The target is an O6-methylguanine-DNA methyltransferase from Coxiellaceae, a type of enzyme that repairs alkylated guanine in DNA. The binding site covers a helix and the loop after it, where acidic side chains border a hydrophobic patch. All binding effects and structures described here come from computational prediction, and none has been measured.

Target sequence: MSDAVCYQATVSTPVGKIGVRTSDDHLLGIDYLYDDSILVKPKTILAKETVEQLLCYFADPEFPFEIPIALGLTPFQETVLNALRTIPVGTTRTYAQLAEQLDTRARPIGNACRKNPIPIIIPCHRVVAATHLGGYSSATKGKLLAVKQWLLQHESASFESNLGEKLKKTK

Starting minibinder, 84 residues: MSEKEKFRLKVFEFVEKFLEENGKPEVRAKVQIVAPESEDESYKAKVYLIKDYTVDVAGIEFKNFSELEKVLEKVLKFLKEVLQ

Co-folded model of the target and the binder:
Amino acid sequence: MSDAVCYQATVSTPVGKIGVRTSDDHLLGIDYLYDDSILVKPKTILAKETVEQLLCYFADPEFPFEIPIALGLTPFQETVLNALRTIPVGTTRTYAQLAEQLDTRARPIGNACRKNPIPIIIPCHRVVAATHLGGYSSATKGKLLAVKQWLLQHESASFESNLGEKLKKTK
Amino acid sequence: MSEKEKFRLKVFEFVEKFLEENGKPEVRAKVQIVAPESEDESYKAKVYLIKDYTVDVAGIEFKNFSELEKVLEKVLKFLKEVLQ
């Protein structure tokens, strides 16, 4: 129930409606919303910037997010999520690979990924199991797994643009 | 902050100031310069035009950092044409 959650913006995207939670100074969360959720124009400059960067990412998966983030997690969980931010677009890591990188076990990595409050921007969708996509959230397994598949496919597409020819023609 | 990040920040500030002086209030632009990860790849300059929750992206590739001034002139000319 969304009555207890105050979004500073909500926006439609190719993966559904998304809610943005900010303080004055930091991005706090991104939530996937139901299709019937009400769209809310950005209430703060940071929320507007976050929406704009998300839209840029959906237009070009190589768009580099630059938004101040506050996680409010344990130091270990923040270490894991910060490591996710180094996984390049168009690539993936397994839970075991991250566990080895961080000198820990795969289960704590998976737990930290499930607690990611800022999906898409912190790319937990780029973490997979060795033989399959793995999980992406425990809440709505089928729908959110489809979002993970969409994001990974979006990121595997090469960048090409008809608008790029227009830019080259402007002498 | 790396040299790529410093450069990207400076270009963003330049385009923002240009739009403030010349652009339409309802259109925003972001400009990014991306250095190649290997010597076989090119630099990329990308322009993101944002209006009413839609984004158009344009890009120019160039081989040498020395070409940057020319590329930025093209980006500026492009923005003037789009924002009229």

The binder lays its sheet across the site. On its first strand, Arg28 and Lys30 form salt bridges with target Glu49 and Glu52. On the second, Lys46 pairs with target Asp60 and Glu62, while Tyr48 and Ile50 rest against target Cys56. The third strand and second helix also meet the target's C-terminal tail. Every mutation is in the binder, and each trial is compared with the parent sequence, meaning the best design up to that point.

Trial 1 changes Lys30 to Asn, Lys46 to Tyr and Tyr48 to Ser, and predicted affinity is much lower. The two lysines supply salt bridges to target Glu49, Glu52, Asp60 and Glu62, and the Tyr48 ring covers target Cys56 and Phe63. Losing both charges and the ring plausibly undermines the interface, but the variant cannot be placed reliably, and the three effects cannot be separated.

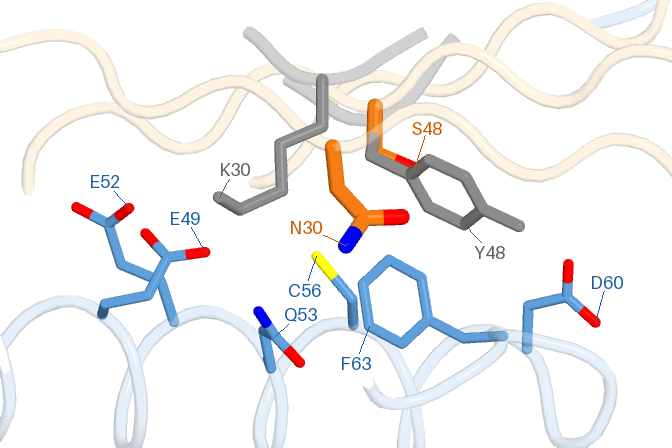
Lys30 to Asn and Tyr48 to Ser on the parent pose, with old side chains gray, new ones orange, and target residues including Glu49, Glu52, Cys56 and Asp60 blue. Here and below, any dashes link polar atoms that lie close in one sampled model; the description keeps to bonds found in a majority of the models.

Trial 2 combines Tyr48 to Asp, Ile60 to Lys and Glu81 to Arg. Predicted affinity is far lower, with no dependable binding geometry. Aspartate would put a negative charge beside target Asp60, where tyrosine offers a hydrogen bond, so repulsion is a likely contributor. The binder also gives up the isoleucine that lies against target Leu167, whereas its Glu81 only grazes target Thr170.

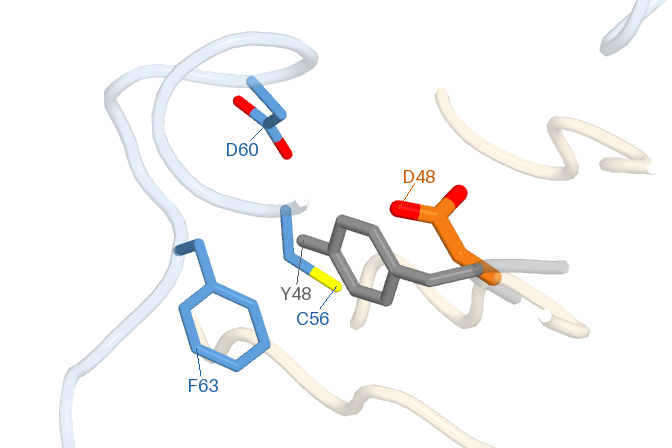
Tyr48 to Asp, overlaid on the parent pose beside target Cys56, Asp60 and Phe63.

In trial 3, Lys46 to Tyr, Ile50 to Glu and Phe78 to Leu give a much lower predicted affinity. The modelled complex is too uncertain to show new contacts. Judging from the old ones, the binder loses its salt bridges from Lys46, brings an acid up to target Glu52 and Cys56, and shrinks a side chain touching target Leu163, Leu167 and Thr170. Any of these could contribute.

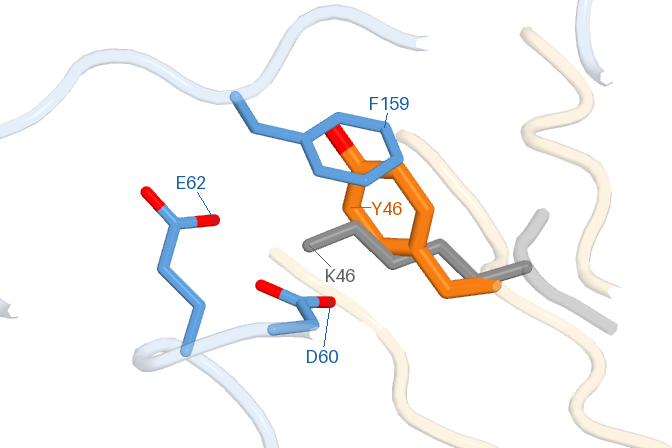
Lys46 to Tyr on the parent pose, near target Asp60, Glu62 and Phe159.

Trial 4 changes Arg8 to Lys in the first helix, and predicted affinity is higher. Arginine lies against target Pro64, while lysine forms a salt bridge with target Glu66. Both are positive, so the gain probably reflects where the charge sits, and it comes despite binder Val57 losing contact with target Phe159. This variant becomes the parent sequence.

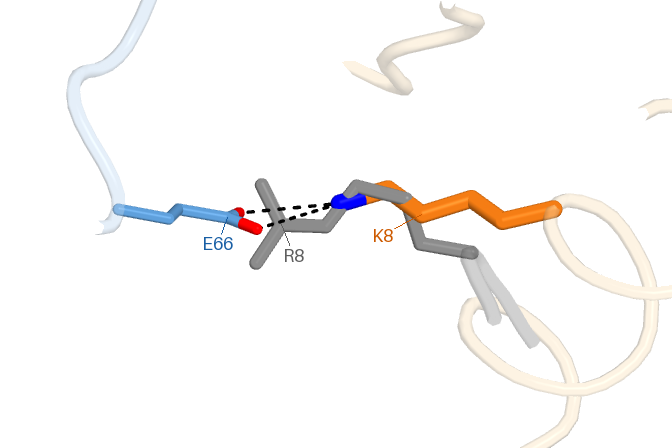
Arg8 to Lys beside target Glu66, with the earlier binder laid onto the new pose.

Trial 5 introduces Lys30 to Phe, Gln32 to Arg and Gly59 to Met. Predicted affinity is higher, and all three are carried forward. Phe30 trades lysine's salt bridges for packing along target Glu49, Glu52, Gln53 and Cys56. Arg32 keeps glutamine's contacts with target Phe63 and Pro64, and adds a hydrogen bond to the Pro64 backbone and a salt bridge to Glu66. Met59 merely brushes the target's tail.

The binder also shifts: its Arg28 gains a salt bridge to target Glu49, while its Lys44 loses one to target Glu62. The new bonds from Arg32 are an attractive explanation for the gain, but this trial does not isolate them.

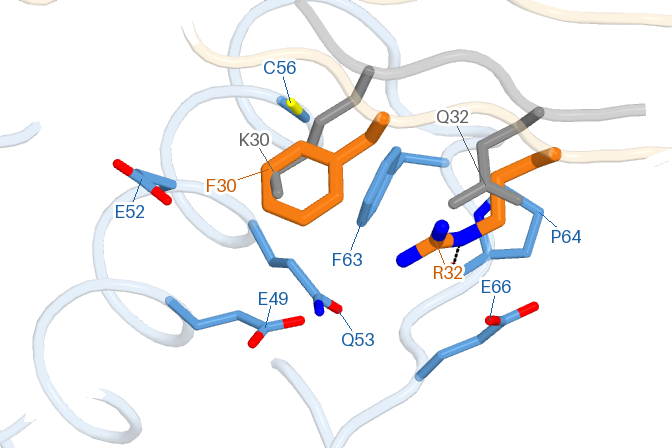
Lys30 to Phe and Gln32 to Arg, with target residues including Glu49, Glu52, Pro64 and Glu66.

With Arg32 to Tyr, Lys46 to His and Tyr48 to Glu, trial 6 has a far lower predicted affinity. No trustworthy pose emerges. The mutations remove positive partners of target Glu66, Asp60 and Glu62, since histidine is mostly neutral at physiological pH, and replace the ring beside target Asp60 with an acid. Together they probably spoil the charge match with this loop.

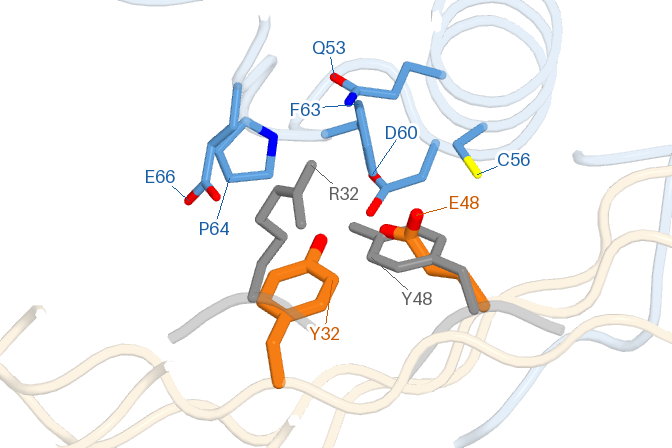
Arg32 to Tyr and Tyr48 to Glu on the parent pose, facing target Cys56, Asp60, Phe63 and Glu66.

Trial 7 changes Tyr48 to Phe, and predicted affinity is lower. The ring still sits against target Cys56, Asp60 and Phe63, but without a hydroxyl it cannot hydrogen bond to Asp60. Because the packing survives, this single mutation suggests that the hydrogen bond contributes in its own right. Tyr48 stays.

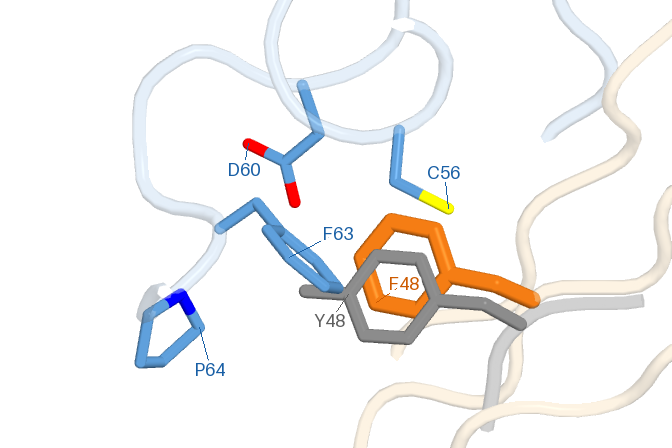
Tyr48 to Phe among target Cys56, Asp60, Phe63 and Pro64.

In trial 8, Glu61 to Met leaves predicted affinity about the same. Neither side chain at this third-strand position keeps a contact with the target, which may be why removing the charge matters little. The mutation is not kept.

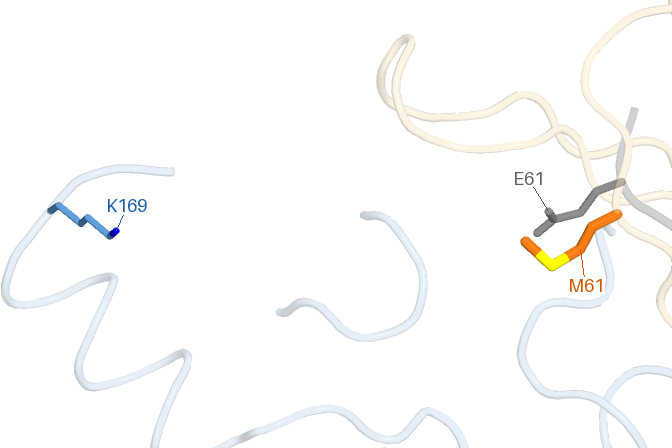
Glu61 to Met, shown with target Lys169.

Trial 9 changes Lys8 to Arg, Arg32 to Ala and Ile60 to Met, and the result is a much lower predicted affinity. Arg8 and Ala32 both touch target Pro64, but both salt bridges to target Glu66 are gone, as is the hydrogen bond to the Pro64 backbone. Binder position 60 has no lasting contact before or after. The binder moves and picks up other contacts, including a salt bridge from Lys44 to target Glu62, but these apparently cannot make up for the lost bonds.

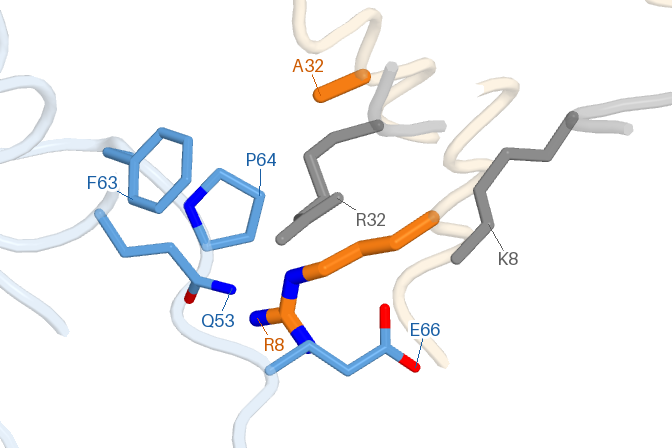
Arg32 to Ala and Lys8 to Arg near target Gln53, Phe63, Pro64 and Glu66.

For Tyr53 to Phe, in trial 10, predicted affinity is essentially unchanged. This loop tyrosine lies against target Val11 and Leu55, and in a shifted pose phenylalanine retains only Leu55. The hydroxyl seems dispensable here, unlike that of binder Tyr48, which has a hydrogen-bond partner. The parent sequence keeps Tyr53.

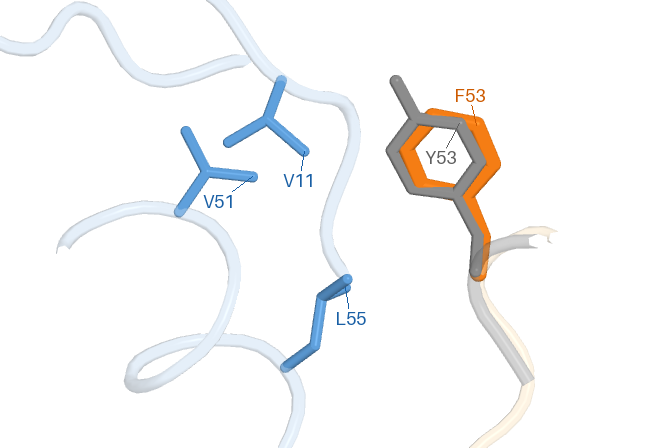
Tyr53 to Phe beside target Val11, Val51 and Leu55.

Trial 11, Asp56 to Glu, makes no appreciable difference to predicted affinity. The mutation lengthens a third-strand side chain while preserving its charge, and neither version engages the target consistently. Asp56 remains in the binder.

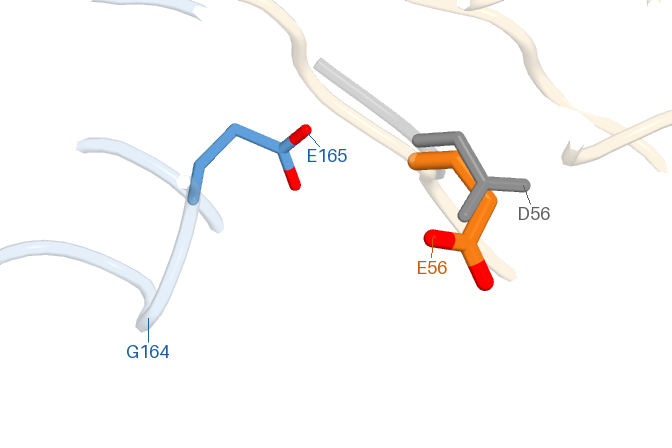
Asp56 to Glu, with target Gly164 and Glu165.

Trial 12 changes Lys74 to Gln in the second helix, and predicted affinity holds roughly level. The pose moves, but neither residue makes a persistent target contact, and the mutation is not carried forward.

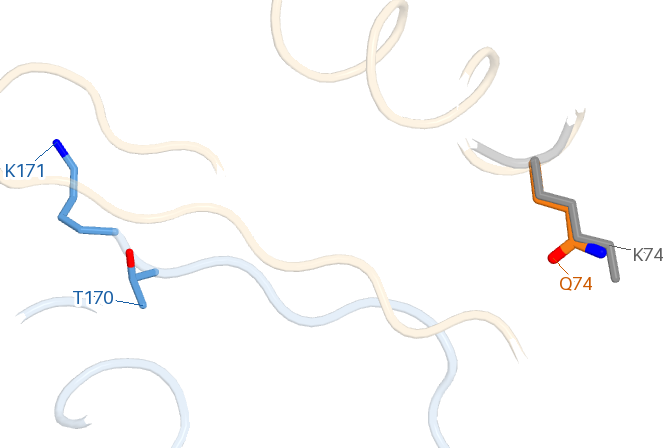
Lys74 to Gln, with target Thr170 and Lys171.

In trial 13, Phe30 to Gln gives a higher predicted affinity. Where the ring simply lies along the target helix, glutamine hydrogen bonds to target Glu49 and Glu52 while still touching Cys56. An amide that donates hydrogen bonds probably suits these carboxylates better than a nonpolar ring does. As the binder shifts, its Arg28 loses the salt bridge to target Glu49 and settles against target Lys48, and its Ile50 leaves target Glu52. Gln30 enters the parent sequence.

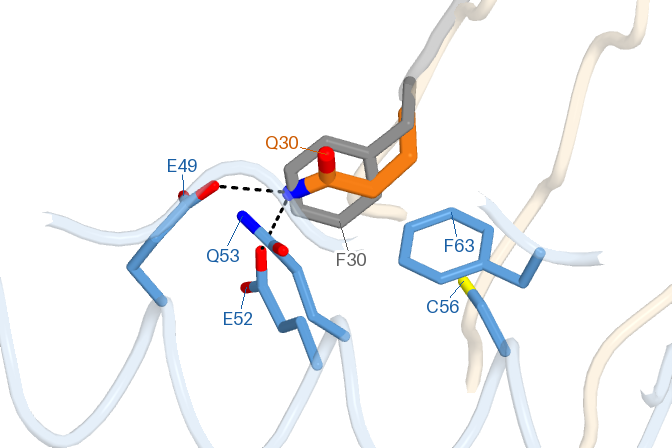
Phe30 to Gln facing target Glu49, Glu52, Gln53, Cys56 and Phe63.

Trial 14 changes Arg28 to Trp, with predicted affinity about equal to that of the parent sequence. Tryptophan still contacts target Lys48 and Glu52, giving up the salt bridge to Glu52 but also removing a positive charge from beside Lys48. These effects may cancel, though the pose and nearby packing change too. Arg28 is retained.

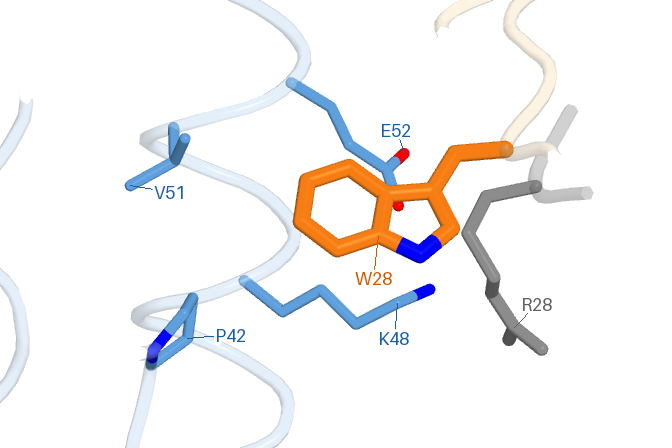
Arg28 to Trp near target Pro42, Lys48, Val51 and Glu52.

Trial 15 changes Lys46 to Phe, and predicted affinity is much lower. Lysine bridges target Asp60 and Glu62, whereas the uncharged ring hardly reaches Asp60. The binder shifts, and a new contact between its Val57 and target Leu167 does not compensate. This single mutation points to the salt bridges as a major support, consistent with trials 1, 3 and 6, which also replace Lys46.

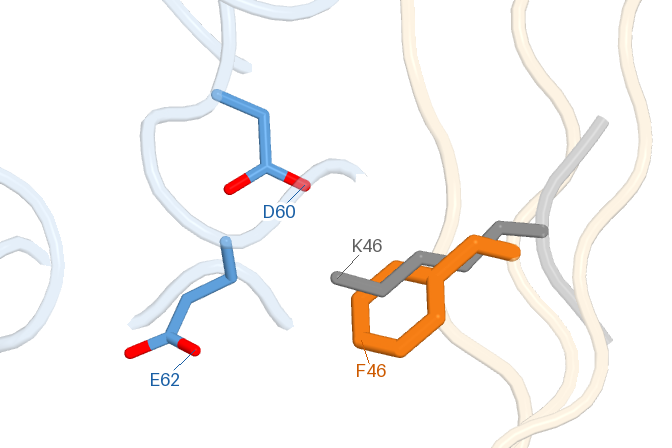
Lys46 to Phe opposite target Asp60 and Glu62.

Trial 16 brings together Gln30 to Glu, Tyr48 to Asp and Tyr53 to Ser. Predicted affinity is far lower, and the binder's placement is uncertain. In the parent pose, Glu30 would face target Glu49 and Glu52, and Asp48 would face target Asp60, turning hydrogen bonds into likely repulsions. Serine would also cover less of target Val11 and Leu55. The share of each mutation is unknown.

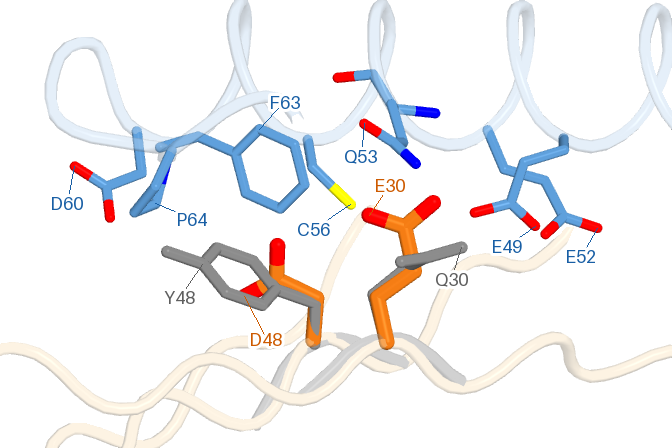
Gln30 to Glu and Tyr48 to Asp on the parent pose, with target residues including Glu49, Glu52, Cys56 and Asp60.

In trial 17, Pro25 to Glu leaves predicted affinity much as it was. This binder loop position has no stable contact with the target in either form, and proline stays.

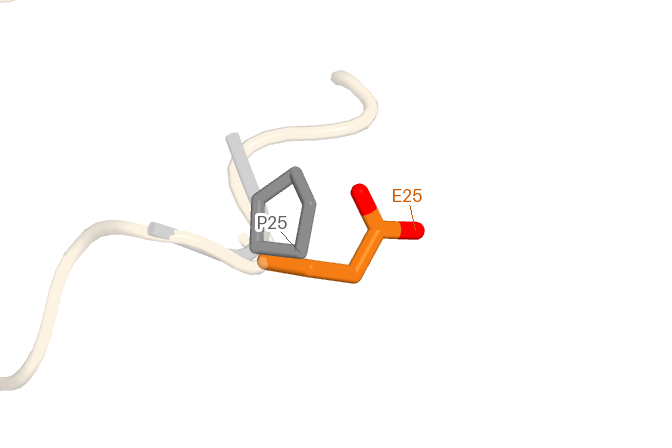
Pro25 to Glu, with no target residue near enough to be drawn.

The best design overall is the one from trial 13. It differs from the start by Arg8 to Lys, Lys30 to Gln, Gln32 to Arg and Gly59 to Met. Its predicted affinity is much higher than that of the starting design, and its interface is modelled with confidence.

Final sequence: MSEKEKFKLKVFEFVEKFLEENGKPEVRAQVRIVAPESEDESYKAKVYLIKDYTVDVAMIEFKNFSELEKVLEKVLKFLKEVLQ

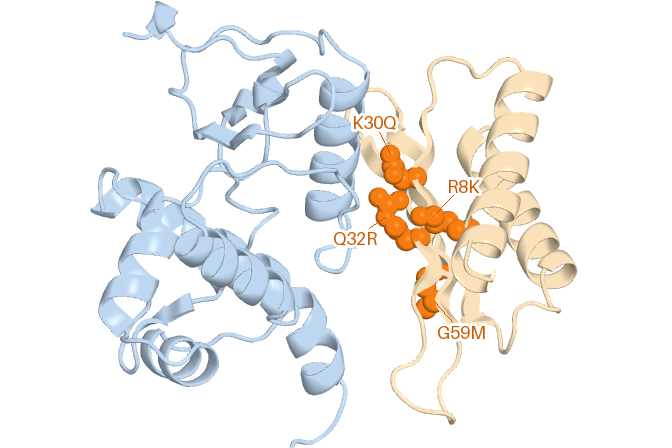
The whole final complex, with the target pale blue, the binder pale orange and side chains that differ from the start as orange spheres.

Against this target, the predictions favor hydrophobic packing on the helix, bordered by positive charges and hydrogen-bond donors. Single mutations support four binder choices: Lys46 to bridge target Asp60 and Glu62, Tyr48 to hydrogen bond to target Asp60 while covering Cys56 and Phe63, Lys8 over arginine to pair with target Glu66, and Gln30 over phenylalanine to bond with target Glu49 and Glu52. Binder Arg32, which in the final model engages target Gln53, Glu66 and the Pro64 backbone, fits the pattern, although it is only ever changed alongside other residues.

Binder Ile50, Tyr53 and Val55 supply packing over target Val11, Leu55, Cys56 and Ala59, with phenylalanine serving about as well as Tyr53. Binder position 28 accepts arginine or tryptophan, and the mutations tried at positions 25, 56, 61 and 74, which lack steady contacts, change little. The predictions argue against removing the charge of Lys46 or the hydroxyl of Tyr48. On the less direct evidence of combined mutations, they also disfavor leaving target Glu66 unpaired and placing acids at binder positions 30, 48 or 50, opposite an already acidic surface.